# A minibinder against a Listeria helix-turn-helix protein

The binder covers a surface of a Listeria helix-turn-helix domain-containing protein formed by two helices and the neighbouring strand and loops. An aromatic patch lies at one helix and an aliphatic patch at the other, each bordered by acidic side chains. The binder, 82 residues long, meets them mainly with helices 1 and 3.

Target sequence: MRQQQIDFKWLEENFLTANEAAEFLGISKQALLSLAKRNVLPFTKKGNMILFHRIDIELRLEKQQSLRKKYRPFEI

Starting binder: SNMTKEEAIEFAKKVAARAAGKIRRDLKGILSDATIKRILNRLDSDKNELLAAAGKLTAEEIGDQARKIVREVNHEVLDELQ

Predicted complex (target, then binder):
């Protein structure tokens, strides 16, 4: 049953697992879950799975890139 | 964020259109046509209400509301996918 839940195309297009969200943001899973615990990063649960809204992960990446540019202007 | 109000309005239209496209394409045959139509009508109505109110909102508020609309529609879809 795990594969059926994950293989749902709509779910994959709108949500990320904790591992996927961490990979997308370039941070550890522990750091990602810390952001969720502190209510910095919205998430939801389906069964035992913690899911992150893709639209919020995309926003977080944009903010991270903006902060990197501000403090480290020579990085690409 | 640093979006202009015009950019926030375009963002709201873009994310609503993307959410609608995903629902139409991926949920055909999984949810009933009536359920899909109801959810898409709700999404379109919520987007139009946001755009109608945009003159009274900051760019940041428009962006936040657009993301909230998509999250709420996504939660409704999750509830239907029992």
């Amino acid at each position: 049953m795990r594969q059926q839940q994950i293989d749902f195309k709509w779910l994959e297009e709108n949500f990320l697992t904790a591992n996927e969200a961490a990979e997308f943001l370039g941070i550890s899973k522990q750091a990602l879950l810390s952001l969720a615990k502190r209510n910095v990063l919205p998430f939801t649960k389906k069964g035992n799975m913690i899911l992150f809204h893709r639209i919020d992960i995309e926003l977080r990446l944009e903010k991270q890139q903006s902060l990197r540019k501000k403090y480290r202007p020579f990085e690409i | 964020s640093n979006m202009t109000k015009e950019e926030a309005i375009e963002f709201a239209k873009k994310v609503a259109a993307r959410a609608a496209g995903k629902i139409r394409r991926d949920l055909k045959g999984i949810l009933s046509d009536a359920t899909i139509k109801r959810i898409l009508n709700r999404l379109d109505s919520d987007k139009n209400e946001l755009l109608a109110a945009a003159g009274k909102l900051t760019a940041e508020e428009i962006g936040d509301q657009a993301r909230k609309i998509v999250r709420e529609v996504n939660h409704e879809v999750l509830d239907e996918l029992q």

All structures and outcomes here are computed, and none is confirmed by experiment. Each round makes one mutation in the reference, the best design so far, and is judged against it.

## The aromatic patch and its rim

In round 1, Asn74Phe likely makes the binder far looser than the reference. Asn74, on helix 3, rests against the target's Trp10, Asn14 and Phe15, whereas the variant has no reliable docked structure. The site may be too cramped for a ring, despite its aromatic neighbours. Asn74 stays.

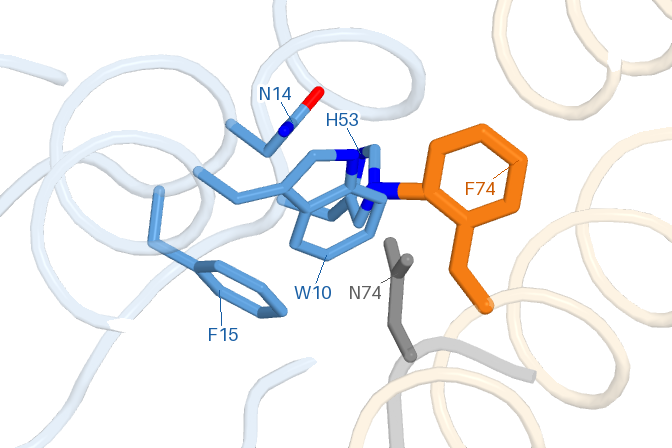
Asn74Phe beside target Trp10, Asn14, Phe15 and His53, with the old side chain gray, the new one orange and target residues blue. Here and below, any dashes link polar atoms that lie close in one sampled model; some don't hold up in repeat predictions, and the text doesn't count them.

Round 2 flags Leu27Val as probably much looser than the reference. Leu27 reaches from helix 1 to the target's Trp10, and with valine the binder's placement becomes uncertain. Valine is shorter and less comfortable in a helix, either of which could undo that contact. Leucine is kept.

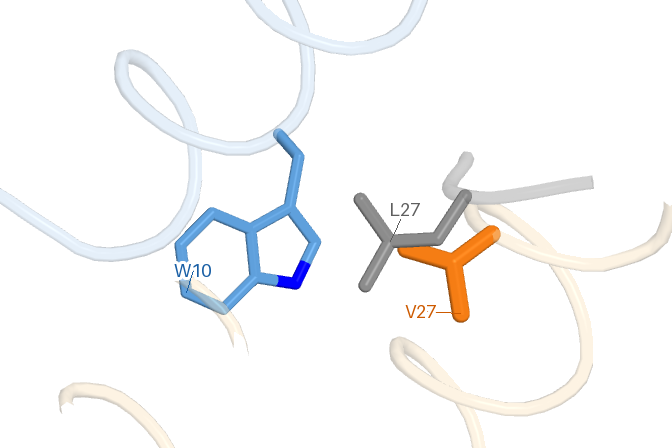
Leu27Val beside target Trp10.

With Lys22Leu in round 3, the modelled complex seems far more loosely bound. Lys22, on helix 1, lies along the target's Glu13 and hydrogen-bonds to its backbone. The variant finds no dependable binding mode, perhaps because leucine offers this polar rim no hydrogen-bond donor. The mutation is dropped.

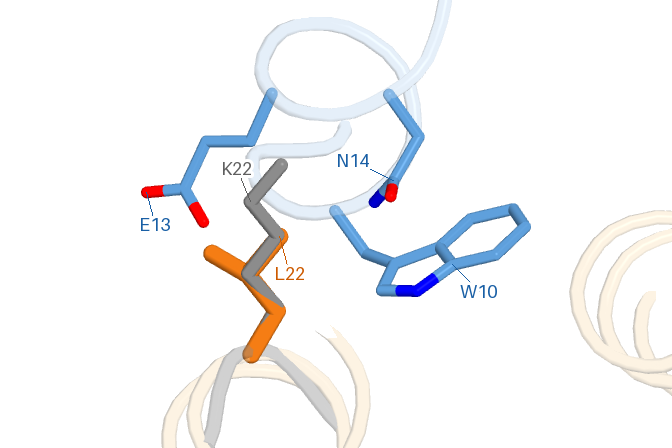
Lys22Leu laid onto the earlier pose, with target Trp10, Glu13 and Asn14.

## Helix 1 and the acidic borders

If the binder takes on Phe11Lys in round 4, its engagement with the target will likely be greatly enhanced. Phe11 only grazes the target's Ile55, while lysine forms a salt bridge with target Glu62. Binder Asn74 also gains contact and a hydrogen bond with target His53. A polar side chain plausibly suits this acidic edge better than an underused ring. Lys11 enters the reference.

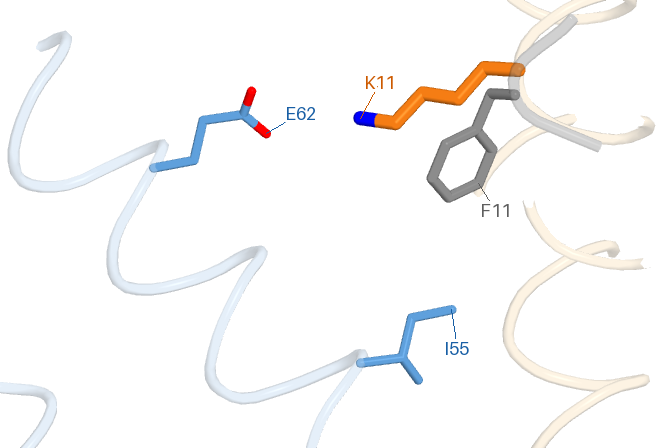
Phe11Lys with target Ile55 and Glu62.

Once Lys22Glu is introduced in round 5, the predicted interaction weakens sharply. Lysine donates a hydrogen bond to the backbone of target Glu13; the glutamate variant cannot be placed with confidence. Losing that donor and setting one acid beside another could both contribute. The reference is unchanged.

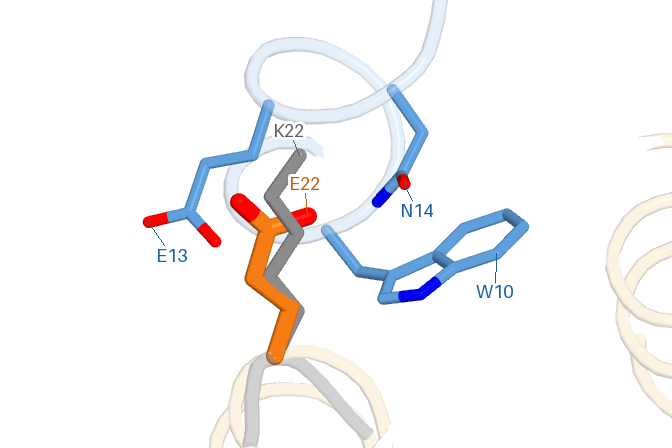
Lys22Glu overlaid on the earlier pose, with target Trp10, Glu13 and Asn14.

## The binding face of helix 3

In round 6, Arg67Glu is predicted to render the binder far less potent at binding the target. Arg67 lies across the target's Ile55 and Leu59, and no trustworthy complex emerges with glutamate. A shorter, negative side chain probably fits poorly on a hydrophobic patch flanked by acids. Arg67 remains.

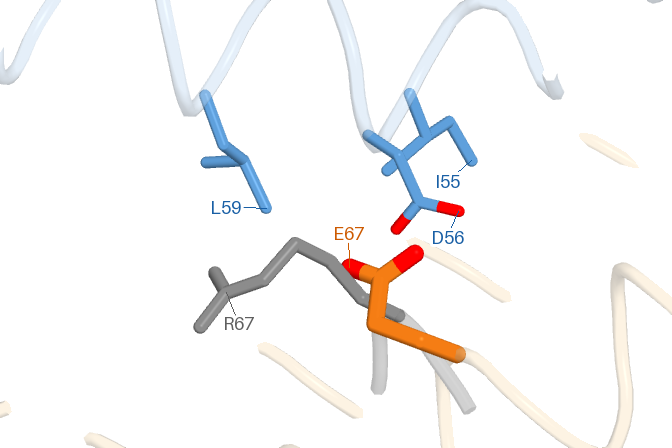
Arg67Glu with target Ile55, Asp56 and Leu59.

Asn74Val, in round 7, likely gives a much looser binder than the reference. Asn74 now touches the target's Trp10, Phe15 and His53 and hydrogen-bonds to the histidine. Valine is similar in size but cannot make that bond, which may explain why its docking is unresolved. It is set aside.

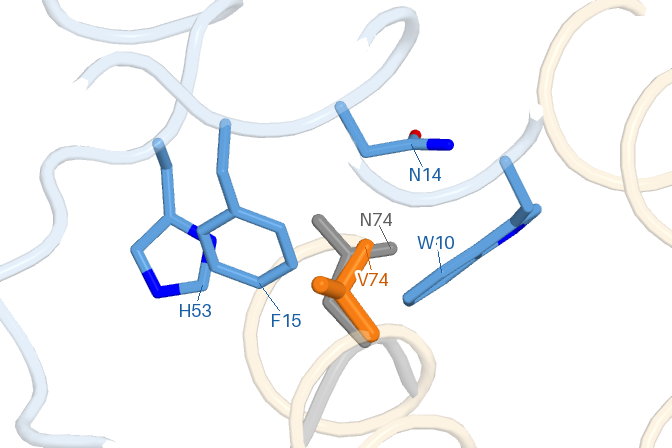
Asn74Val laid onto the earlier pose, with target Trp10, Asn14, Phe15 and His53.

Round 8 marks Arg67Lys as probably far looser than the reference. Arginine's contacts with target Ile55 and Leu59 give way to an uncertain pose. Positive charge alone appears insufficient, and arginine's reach or flat guanidinium group may matter. Arginine is retained.

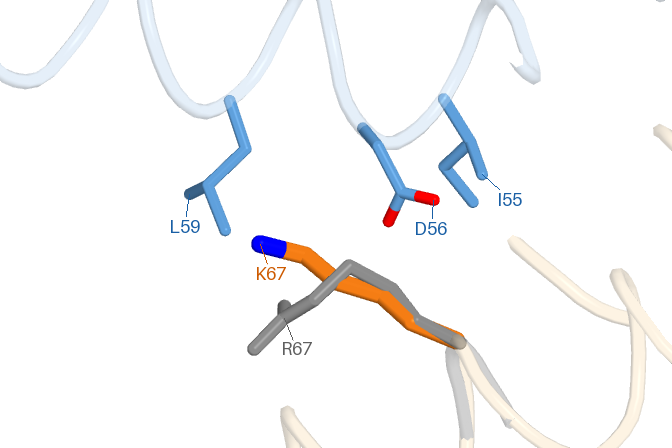
Arg67Lys overlaid on the earlier pose, with target Ile55, Asp56 and Leu59.

With Asn74Tyr in round 9, the computed complex seems much more loosely bound. Asparagine fits among the target's Trp10, Phe15 and His53, but tyrosine yields no credible arrangement. Although tyrosine can hydrogen-bond, its hydroxyl probably sits too far out to replace the amide. Asn74 is kept.

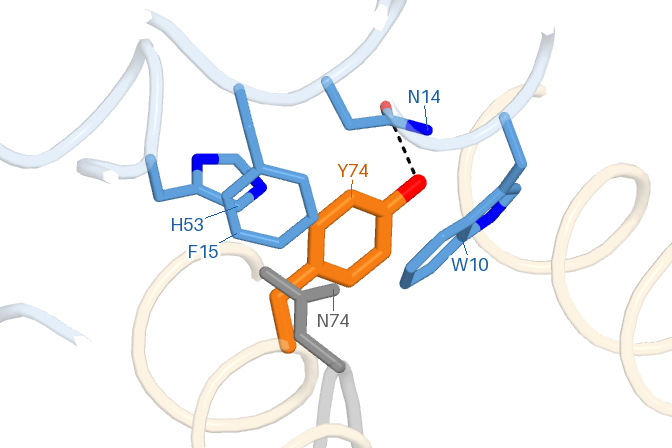
Asn74Tyr among target Trp10, Asn14, Phe15 and His53.

If the binder takes on Arg71Val in round 10, its engagement will likely be severely impaired. Arg71 contacts the target's Pro42 and His53 and forms a salt bridge with its Asp56. The variant has no well-defined pose, presumably because valine lacks both the length and the charge. Arg71 stays.

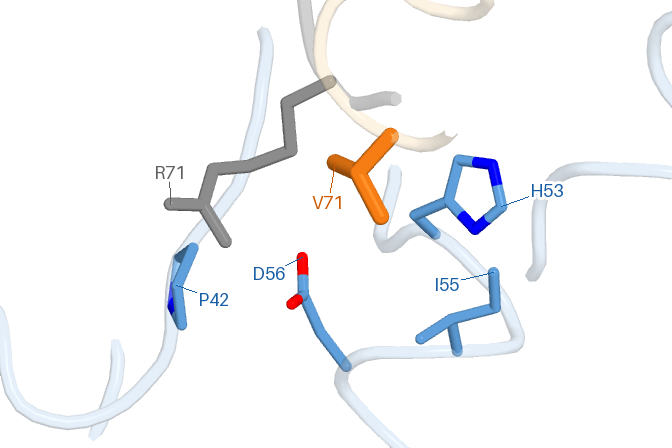
Arg71Val with target Pro42, His53, Ile55 and Asp56.

Once Leu81Ser is introduced in round 11, the modelled interaction weakens greatly. Leu81, near the end of helix 3, leans on the target's Trp10; with serine, the binder is not reliably docked. A small polar group probably cannot replace that hydrophobic cover. Leucine remains.

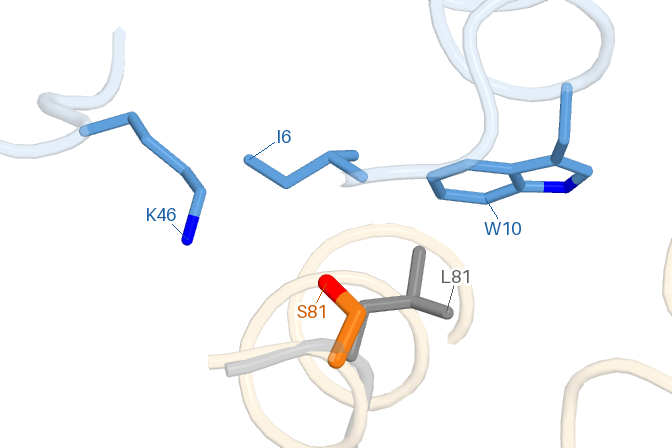
Leu81Ser laid onto the earlier pose, with target Ile6, Trp10 and Lys46.

## The middle of helix 1

In round 12, Val15Ala renders the binder neither more nor less potent in predicted binding. Val15 touches the target's Ile55, while alanine makes no lasting contact. Hydrogen bonds appear from binder Lys22 to target Asn14 and from binder His75 to target Thr44. These may compensate, or the lost contact may matter little. The reference keeps Val15.

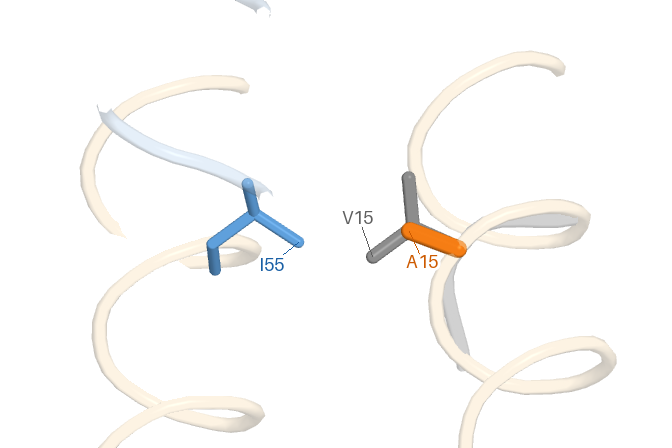
Val15Ala beside target Ile55.

Lys22Ser, in round 13, likely makes the binder tighter than the reference. Serine still touches the target's Glu13 but hydrogen-bonds to its Asn14 in place of the Glu13 backbone. Binder Arg18 also gains a salt bridge with target Glu58. A compact donor may fit this rim more easily than a long, flexible lysine. Ser22 is carried forward with Lys11.

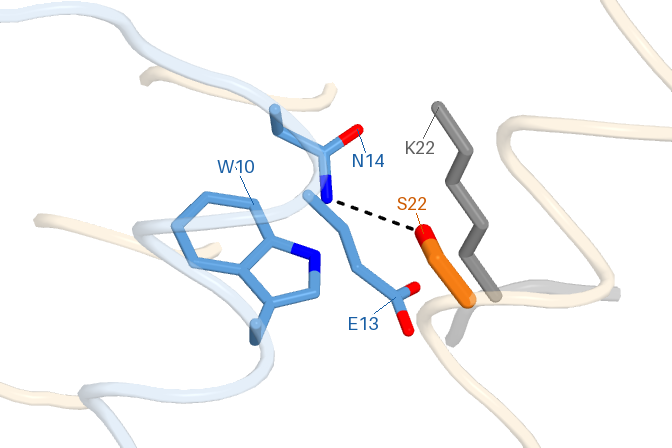
Lys22Ser with target Trp10, Glu13 and Asn14.

## The arginines and histidine of helix 3

Round 14 flags Arg67Met as probably much looser than the reference. Methionine covers the target's Ile55 and Leu59 as arginine does, so the local contacts do not explain the drop. Further along, binder Arg71 loses contact with target Pro42, and binder His75 loses its hydrogen bond to target His53. Arg67, which may help seat the whole helix, stays.

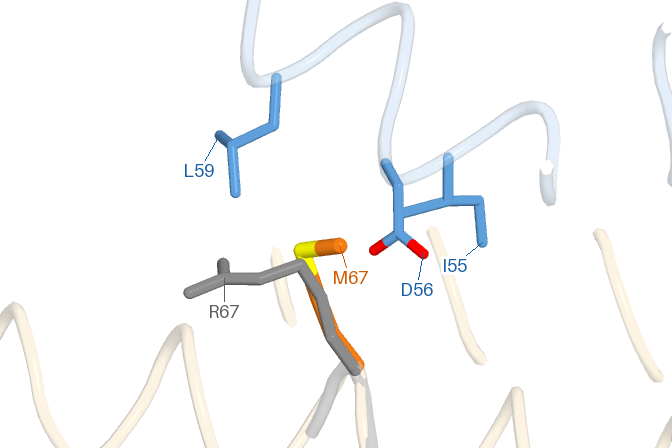
Arg67Met with target Ile55, Asp56 and Leu59.

With Arg71Lys in round 15, the predicted complex seems far more loosely bound. Lysine keeps the salt bridge to target Asp56 and the contact with target His53, but no longer touches target Pro42, and the binder shifts. Binder Lys11 and Arg18 lose their salt bridges, and binder Asn74 no longer rests against the histidine. Arginine's shape seems to hold the alignment those contacts need, and it is retained.

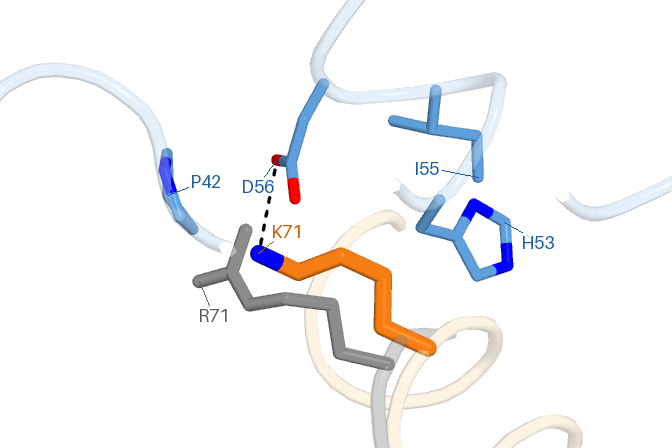
Arg71Lys with target Pro42, His53, Ile55 and Asp56.

If the binder takes on His75Gln in round 16, its engagement will likely be preserved. Histidine touches the target's Thr44 and His53 and hydrogen-bonds to the latter; glutamine bonds to Thr44 instead. Binder Asn74 switches from target His53 to Asn14, and binder Leu78 loses contact with target Phe15. One polar network apparently substitutes for another. The reference keeps His75.

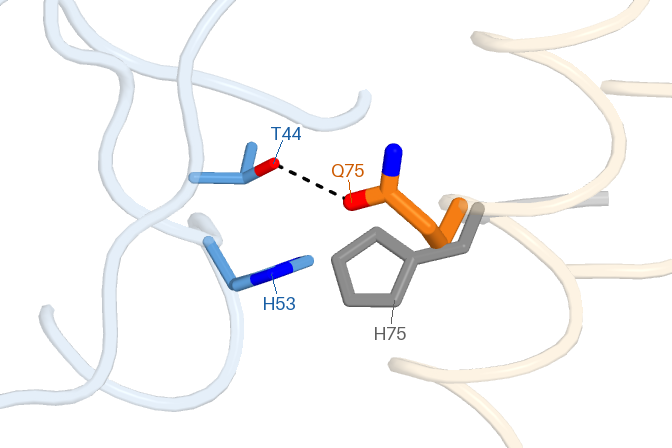
His75Gln with target Thr44 and His53.

## The outer contacts of helix 1

Once Asp26Arg is introduced in round 17, the computed interaction persists essentially unaltered. Both side chains lie against the target's Lys9 and Trp10. Aspartate sits near the like charge of target Glu13, whereas arginine forms a salt bridge with it, and binder Ser22 gains a hydrogen bond there too. However, arginine brings positive charge close to target Lys9, and binder His75 loses its packing against target His53. The effects may cancel, and Asp26 stays.

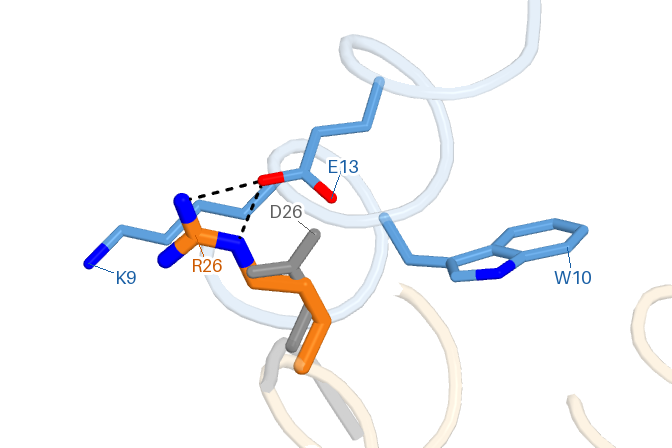
Asp26Arg with target Lys9, Trp10 and Glu13.

In round 18, Lys11Asn is expected to leave the binder about as potent at binding as the reference. The salt bridge to target Glu62 disappears, and asparagine finds no consistent partner. This suggests that the gain in round 4 owes more to replacing phenylalanine with a polar residue than to the bridge itself. Lys11 is kept.

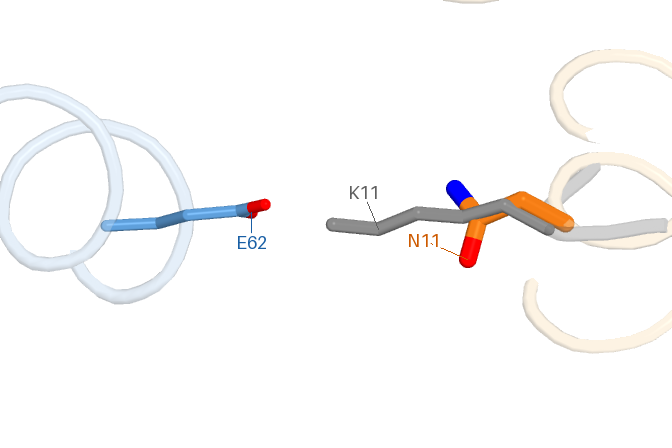
Lys11Asn beside target Glu62.

## The whole interface

The best design is Phe11Lys+Lys22Ser, which has a confidently modelled interface and is predicted to bind far more tightly than the start.

Final binder: SNMTKEEAIEKAKKVAARAAGSIRRDLKGILSDATIKRILNRLDSDKNELLAAAGKLTAEEIGDQARKIVREVNHEVLDELQ

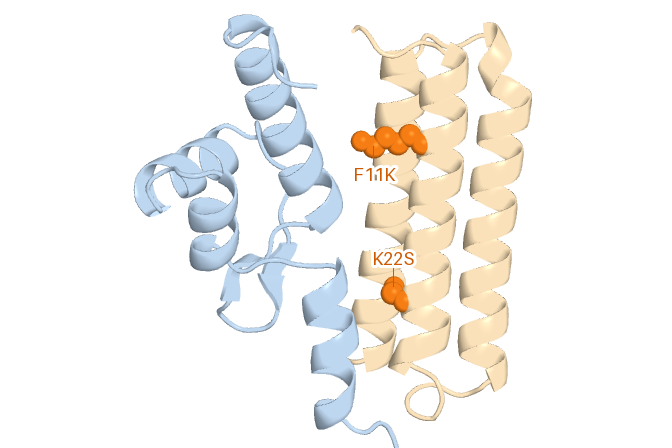
The final complex, with the target pale blue, the binder pale orange and the side chains of Phe11Lys+Lys22Ser as orange spheres.

The predictions favor an interface carried by the binder's Arg67, Arg71 and Asn74. Arg67 covers target Ile55 and Leu59, while Arg71 spans target Pro42, His53 and Asp56; even lysine is a poor substitute for either. Position 74 prefers its small amide to valine or an aromatic ring. Around target Trp10, the models favor leucine at binder positions 27 and 81 over the smaller residues tried.

On the binder's helix 1, they favor a small hydrogen-bond donor at 22, avoiding leucine and glutamate, and a polar residue in place of phenylalanine at 11. Binder positions 15, 26 and 75 look more forgiving, each accepting the one alternative tried with little change in predicted binding.